Target, a putative bacterial pterin-4-alpha-carbinolamine dehydratase: MPAISKLPDADVTRELATLDGWIREGDKITREYKFADFVTAFSFMAGAALAAEKMDHHPEWFNVYNKVRVHLTTHDAGGISAFDFQLARTMDTQARRLLG

Starting binder, a 125-residue nanobody: AVQLQASGGGFVQPGGSLRLSCAASGFTFSPGAMGWFRQAPGKEREFVSAIFWGIDATYYADSVKGRFTISRDNSKNTVYLQMNSLRAEDTATYYCAASDTPSPYFSLPEKADYWGQGTQVTVSS

Predicted structure:
Amino acid sequence: MPAISKLPDADVTRELATLDGWIREGDKITREYKFADFVTAFSFMAGAALAAEKMDHHPEWFNVYNKVRVHLTTHDAGGISAFDFQLARTMDTQARRLLG
Amino acid sequence: AVQLQASGGGFVQPGGSLRLSCAASGFTFSPGAMGWFRQAPGKEREFVSAIFWGIDATYYADSVKGRFTISRDNSKNTVYLQMNSLRAEDTATYYCAASDTPSPYFSLPEKADYWGQGTQVTVSS
């Protein structure tokens, strides 16, 4: 088993304060992205998927037309870890390039 | 080519301290993760500690929590393992390891891309 552990609640609160649009739902952090159309939403997902694979950490997510809802958690840590926030920041950066 | 050079091992009495160093060279930018594994004779190599770039996080095996501290030099690709309150069970060859990218599974030896030469730590009366 990995030695990676979940963040204390105070650290989750602190990390969430550095993000925009993310909220905590239980043992996950969640954001919904809304793009102009399906092509843009899928382009976001494709870029995010490659970044997720590079860091060996993958989202729970789904897409309906121009919306992508993302849930991040670290199952083997039993909750939210630093890796969830890193992926969230990466996804936000990629989304920002497409929402302009 | 990426090279890892570990140092700082030695002989110490129970309750003593040692500080291991690992210097990494050959990365185009920085590693994704660096850390320490150890292997006692007849045992499998086991995770000790890890530190990540891009994430301000450190991790420890349960057996060393509170006794060992991993740190890095922010100006170069070097990590340190401060080992306090050493016990006979800490006797092992300690290996520095690194990966190109971060992974929450870096505690698994197969997730390390690069390995250094071992340095022996012997804790005995």

The site comprised the target's N-terminal loop (Met1 to Ser5), a helix-to-loop segment (Lys54 to His57) and a helical face bearing Ala82, Phe83, Phe85, Gln86 and Arg89, together with Glu15 and Thr74. Initially, the binder's CDR2 lay against the N-terminal loop and helical face, while CDR3 reached the region around Asp56. Both chains are numbered sequentially, without an antibody scheme. All structures and binding effects, however plausible, were predicted rather than measured.

Each mutant was built on the incumbent, the best design up to that point.

## Mutant 1: Y59F/S107T

Y59F/S107T was predicted to be a weaker binder than the starting design. In CDR2, Tyr59 had rested on target Ala3, Ile4 and Ser5, while CDR3 Ser107 had hydrogen-bonded to the Ala3 backbone. The substitutions removed a hydroxyl and added a methyl branch, respectively, but the mutant could not be placed reliably, leaving its contacts unknown.

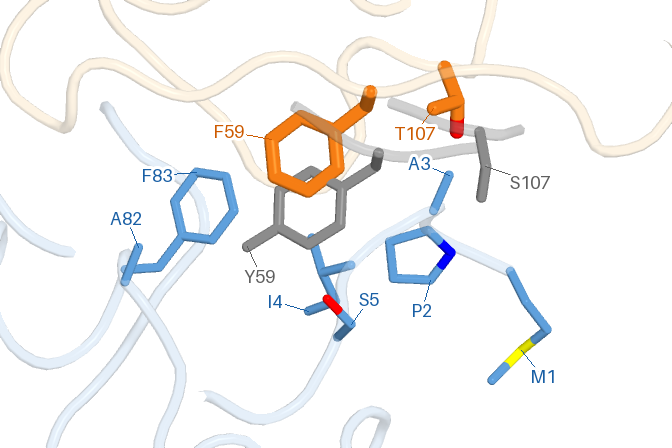
Y59F/S107T near target Pro2 to Ser5, with old side chains gray, new ones orange and target residues blue. In every panel, a dashed line is a polar contact in that particular model; the text goes by what most predictions agree on, which may be fewer bonds.

## Mutant 2: I55K/Y59F

The modelled interface after I55K/Y59F was plausibly less stable. CDR2 Ile55 had contacted target Ala82, Phe83 and Gln86, a largely nonpolar patch that may accommodate lysine poorly. No dependable binding geometry emerged, and the loss of the binder's Tyr59 hydroxyl could also have contributed.

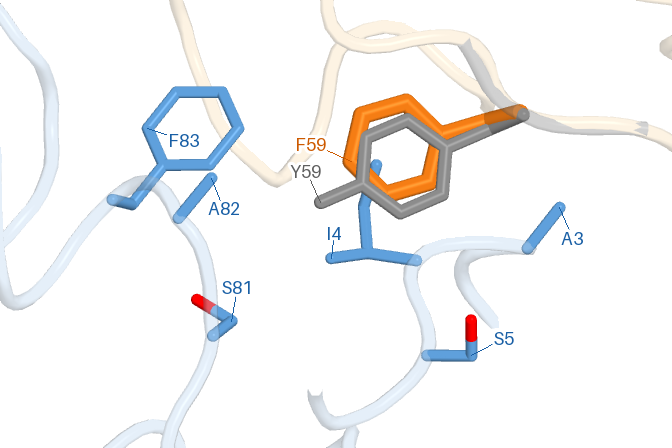
Y59F, superimposed on the earlier design's pose, beside target Ala3, Ile4 and Ser5.

## Mutant 3: A57G/S107L

A57G/S107L was computed to be probably a worse binder, so the starting design remained the incumbent. CDR2 Ala57 had only grazed target Ala82. Glycine may have loosened that loop, and leucine lacked the hydroxyl of binder Ser107, but the mutant's placement was too uncertain to support either explanation.

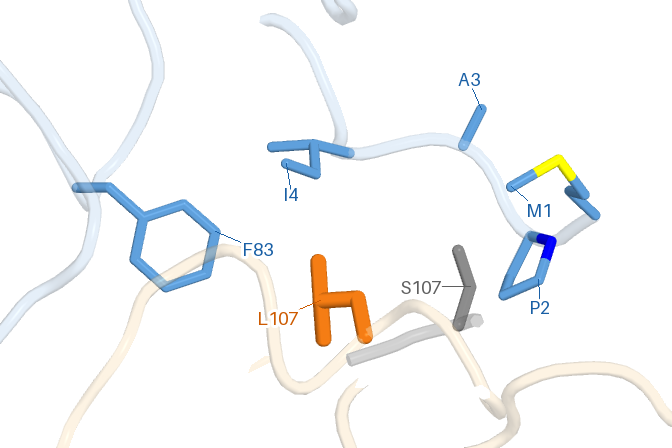
S107L beside target Pro2, Ala3 and Ile4.

## Mutant 4: I55M/P104I

I55M/P104I moved predicted binding sharply upward, and the mutant became the incumbent. In CDR3, Ile104 kept proline's contacts with target Ile4, Asp56, His57 and Phe83 and added a backbone-to-backbone hydrogen bond with target Met55. Unlike proline, isoleucine has a backbone NH to donate, which may explain that bond.

The pose shifted, and the binder's own Met55, longer and more flexible than isoleucine, reached target Leu7 and Glu15, keeping Ala82 but leaving Phe83 and Gln86. The two contributions could not be separated.

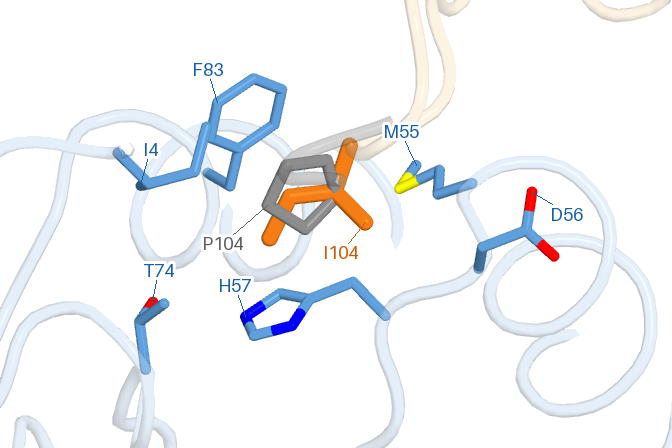
P104I among target Ile4, Met55, Asp56, His57 and Phe83.

## Mutant 5: F52W/Y105F

F52W/Y105F was predicted to be strongly destabilizing for binding. The larger Trp52 in CDR2 still contacted only target Phe83, while Phe105 in CDR3 kept target Asp56 but lost Met1. The binder moved, withdrawing its Met55 from target Leu7 and Glu15, possibly to make room for the indole ring.

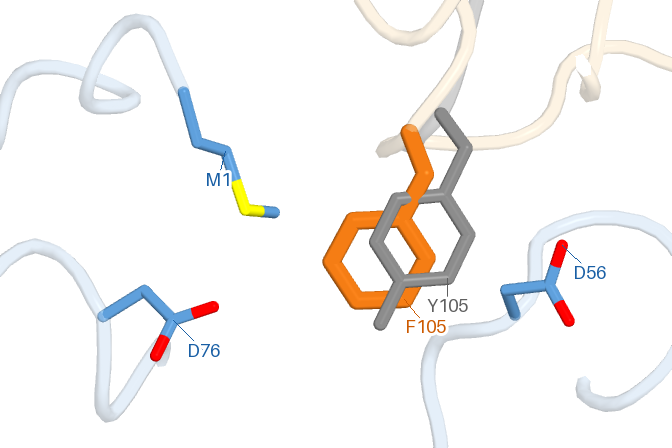
Y105F near target Met1, Asp56 and Asp76.

## Mutant 6: D100T/S107F

Relative to the incumbent, D100T/S107F greatly reduced predicted binding. CDR3 position 100 had no persistent target contact in either form, and Phe107 met target Pro2 as serine had. The pose changed, moving binder Met55 from target Leu7 and Glu15 to Phe83 and Gln86. Extra bulk at 107 or an altered loop shape may have been responsible.

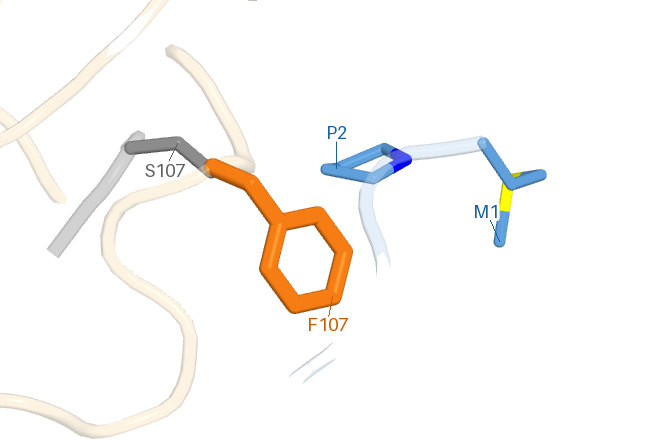
S107F beside target Met1 and Pro2.

## Mutant 7: F52L/G54E

F52L/G54E was predicted to be a stronger binder than the incumbent, and both CDR2 substitutions were carried forward. Leu52 preserved the contact with target Phe83 using a smaller side chain. Where Gly54 had made no lasting contact, Glu54 lay against target Ala82, Phe85 and Gln86 and formed a salt bridge with Arg89. This added coverage may have outweighed the nearby like charge of target Glu15.

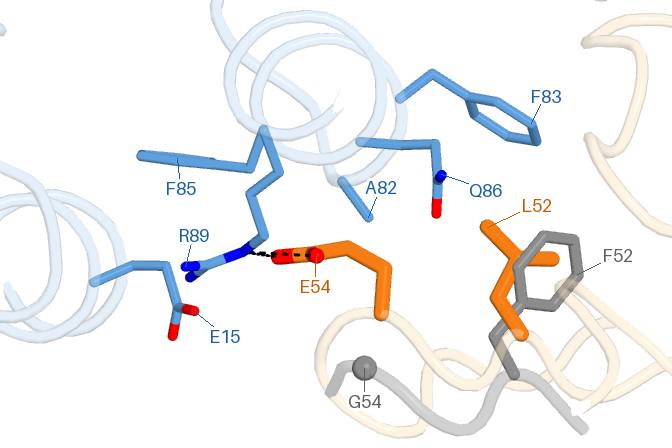
F52L/G54E with target Glu15, Phe83, Gln86 and Arg89.

## Mutant 8: A33M/Y105R

After A33M/Y105R, the modelled interface was plausibly more stable, and this mutant became the incumbent. CDR1 Met33 reached target Phe83, which alanine had not engaged. Arg105 kept the contact with target Asp56 and added Met1; its charge may have suited the acidic neighbor, although no salt bridge appeared. Binder Glu54 also gained a hydrogen bond to target Gln86 and drew away from Glu15, Ala82 and Phe85.

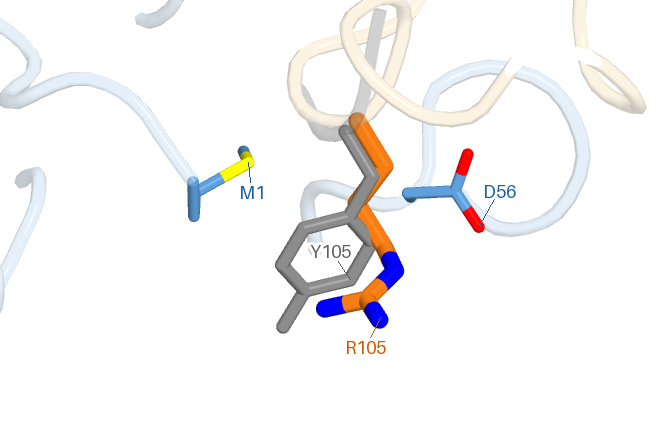
Y105R beside target Met1 and Asp56.

## Mutant 9: M55T/A112S

With M55T/A112S, computed binding moved downward. Binder Met55 had spanned target Glu15, Ala82, Phe85, Gln86 and Arg89, whereas the short, polar threonine reached only Ala82. CDR3 position 112 had no stable target contact before or after, making lost packing at 55 the likelier cause.

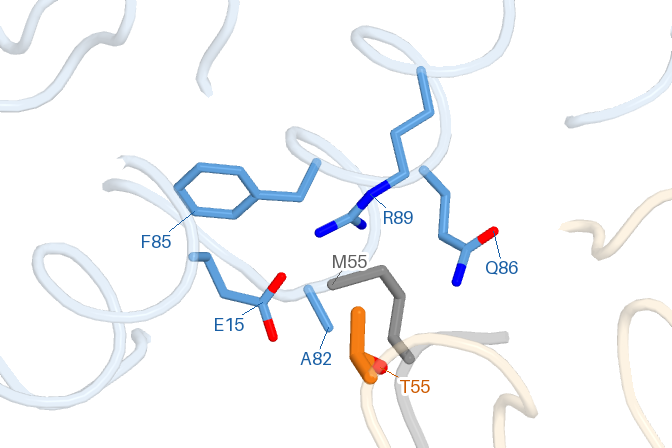
M55T facing target Glu15, Ala82, Phe85, Gln86 and Arg89.

## Mutant 10: P102H/I104L

The predicted effect of P102H/I104L on binding was strongly destabilizing. In CDR3, His102 hydrogen-bonded to target Gln86 but gave up proline's contact with target Met55. Leu104 kept isoleucine's partners and added target Thr74. Binder Glu54 and Met55 meanwhile lost packing against target Gln86 and Arg89, respectively, suggesting that local gains came at the expense of CDR2's fit.

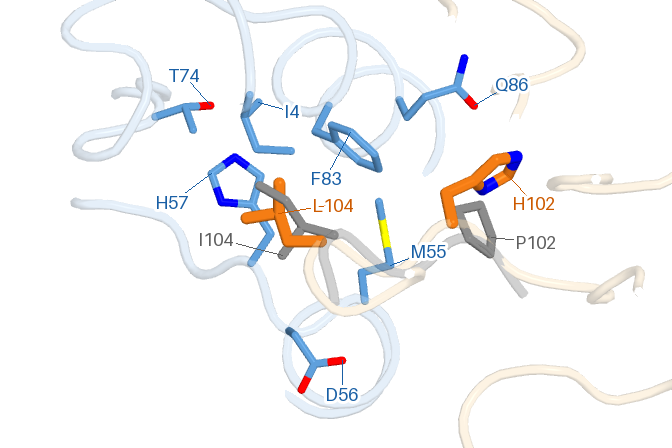
P102H/I104L with target Met55, Thr74, Phe83 and Gln86.

## Mutant 11: M55W/Y59R

M55W/Y59R markedly reduced expected binding relative to the incumbent. Trp55 touched the same target residues as methionine, but Arg59 only brushed target Ile4 and Phe83, against which tyrosine had packed. Binder Glu54 also lost its hydrogen bond to target Gln86. Trading a ring for a charge beside nonpolar residues was plausibly costly, though tryptophan's bulk may have contributed.

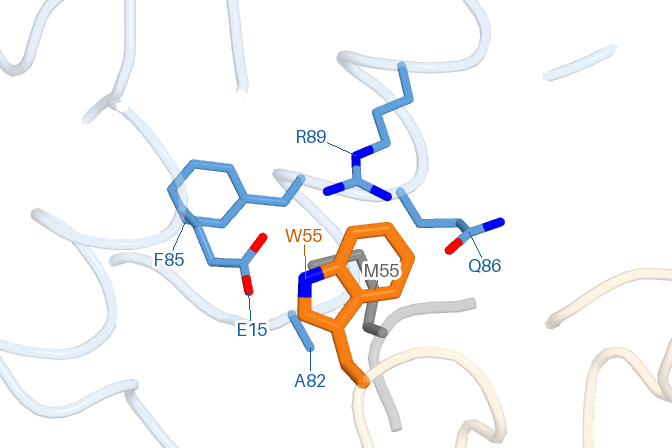
M55W against target Glu15, Ala82, Phe85, Gln86 and Arg89.

## Mutant 12: L52R/Y59F

L52R/Y59F was predicted to be a much weaker binder than the incumbent. Arg52 hydrogen-bonded to target Gln86 but lost leucine's contact with Phe83. Binder Met33 also left that ring, and Phe59 made only glancing contacts. The new polar bond apparently did not compensate for reduced hydrophobic packing around target Phe83.

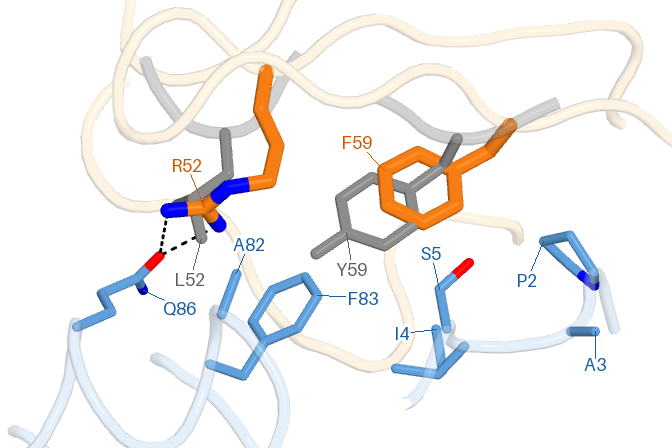
L52R/Y59F near target Ile4, Ala82, Phe83 and Gln86.

## Mutant 13: E54D/P102L

E54D/P102L sent predicted binding steeply downward. One methylene shorter than glutamate, Asp54 lost both the salt bridge to target Arg89 and the hydrogen bond to Gln86. Leu102 retained target Gln86 but lost target Met55, as histidine had. Binder Met33, Leu52 and Met55 each shed a contact with the helical face, so the cost may have been spread widely.

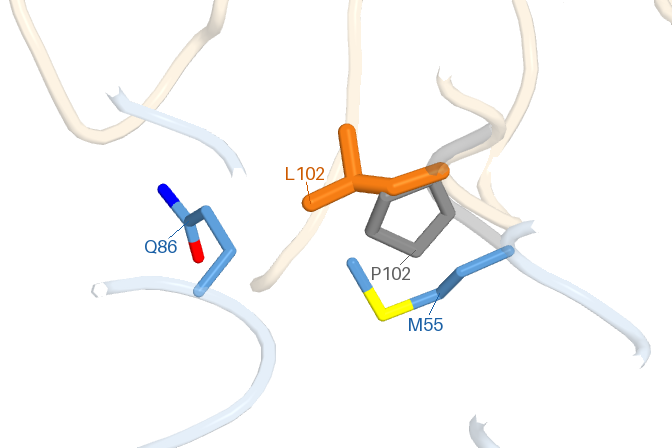
P102L beside target Met55 and Gln86.

## Mutant 14: I104L/S107I

The computed interface after I104L/S107I was plausibly less stable. Leu104 again added target Thr74, and Ile107 reached target Met1 as well as Pro2. However, binder Pro102 left target Met55, and the CDR2 packing losses of mutant 10 recurred. That repetition pointed to the shared leucine, although it was never tested alone.

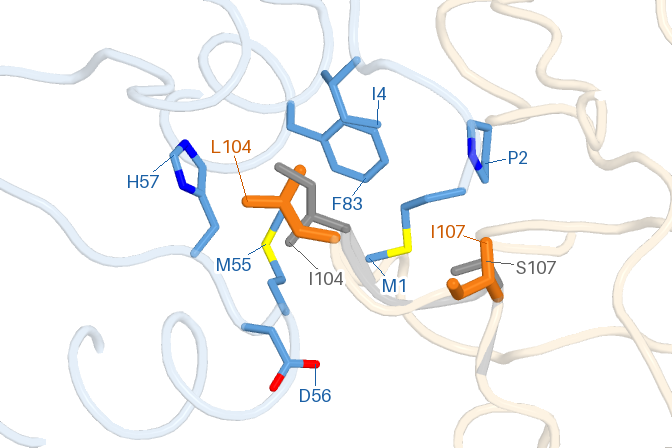
I104L/S107I with target Met1, Pro2, Ile4, His57 and Phe83.

## Mutant 15: S103M/I104F

S103M/I104F was modelled as severely destabilizing for binding. In CDR3, Met103 replaced serine's hydrogen bond to target Asp56 with simple packing, and the salt bridge to Asp56 passed from binder Lys111 to Arg105. Phe104 kept the existing contacts and added target Thr74. Depriving the carboxylate of a hydrogen-bond donor, crowding at 104, or both could explain the decline.

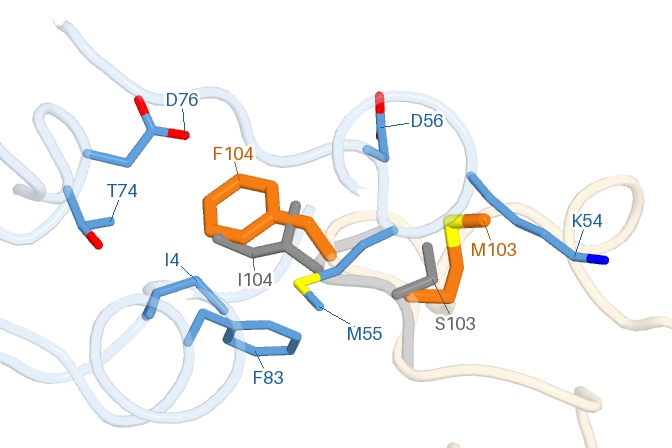
S103M/I104F near target Ile4, Asp56, Thr74 and Phe83.

## Mutant 16: M33A/E54V

M33A/E54V did essentially nothing to predicted binding, and the incumbent was retained. Ala33 lost target Phe83, while Val54 exchanged glutamate's polar bonds for packing against target Phe85 and Gln86. Binder Met55 gained target Leu7 and Asp11, which may have helped offset the losses. Neither Met33 nor the salt bridge to target Arg89 therefore appeared indispensable.

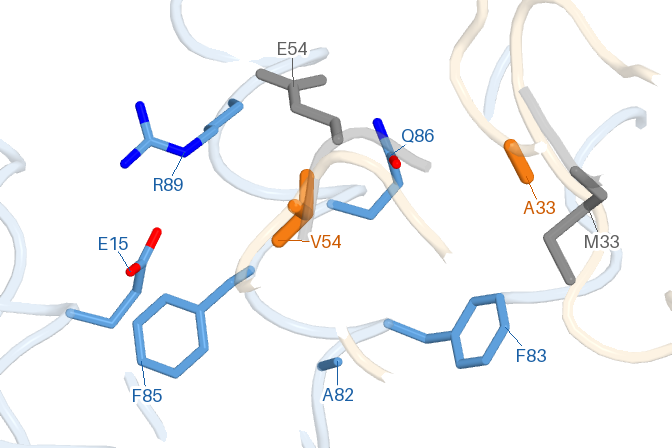
M33A/E54V with target Phe83, Phe85, Gln86 and Arg89.

## Final design and site preferences

The best design was mutant 8, which carried A33M/F52L/G54E/I55M/P104I/Y105R. It had a confidently modelled interface and was predicted to bind far better than the starting nanobody.

Final sequence: AVQLQASGGGFVQPGGSLRLSCAASGFTFSPGMMGWFRQAPGKEREFVSAILWEMDATYYADSVKGRFTISRDNSKNTVYLQMNSLRAEDTATYYCAASDTPSIRFSLPEKADYWGQGTQVTVSS

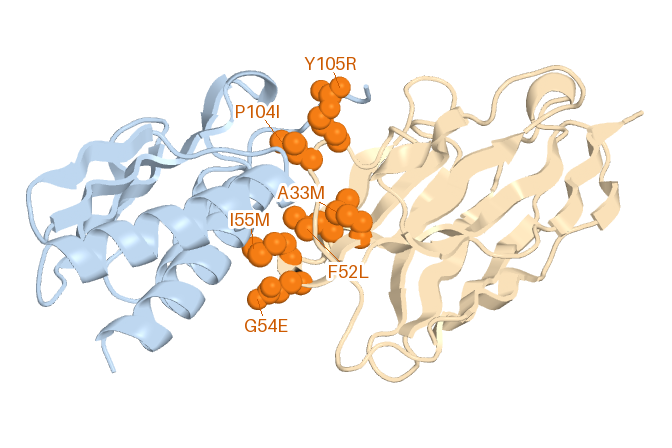
The final complex, with the target pale blue, the binder pale orange and side chains differing from the start as orange spheres.

Because substitutions came in pairs, preferences at single positions remained inferences. Against the target's helical face, the predictions favored a long, flexible methionine at binder position 55 and hydrophobic packing around target Phe83 from Leu52, Tyr59, Ile104 and, dispensably, Met33. Position 54 suited a glutamate long enough to reach target Gln86 and Arg89, although valine paired with Ala33 served about equally.

In CDR3, the predictions favored proline at 102, isoleucine with its backbone hydrogen bond at 104, and polar or basic partners for target Asp56: Ser103, Arg105 and Lys111. They disfavored mutants that replaced Tyr59 or Pro102, enlarged Ser103 or Ser107, or introduced tryptophan or arginine at 52, aspartate at 54, lysine, threonine or tryptophan at 55, or leucine or phenylalanine at 104. Overall, they favored nonpolar cover for target Phe83 and polar partners for Asp56, from side chains that fitted without displacing their neighbors.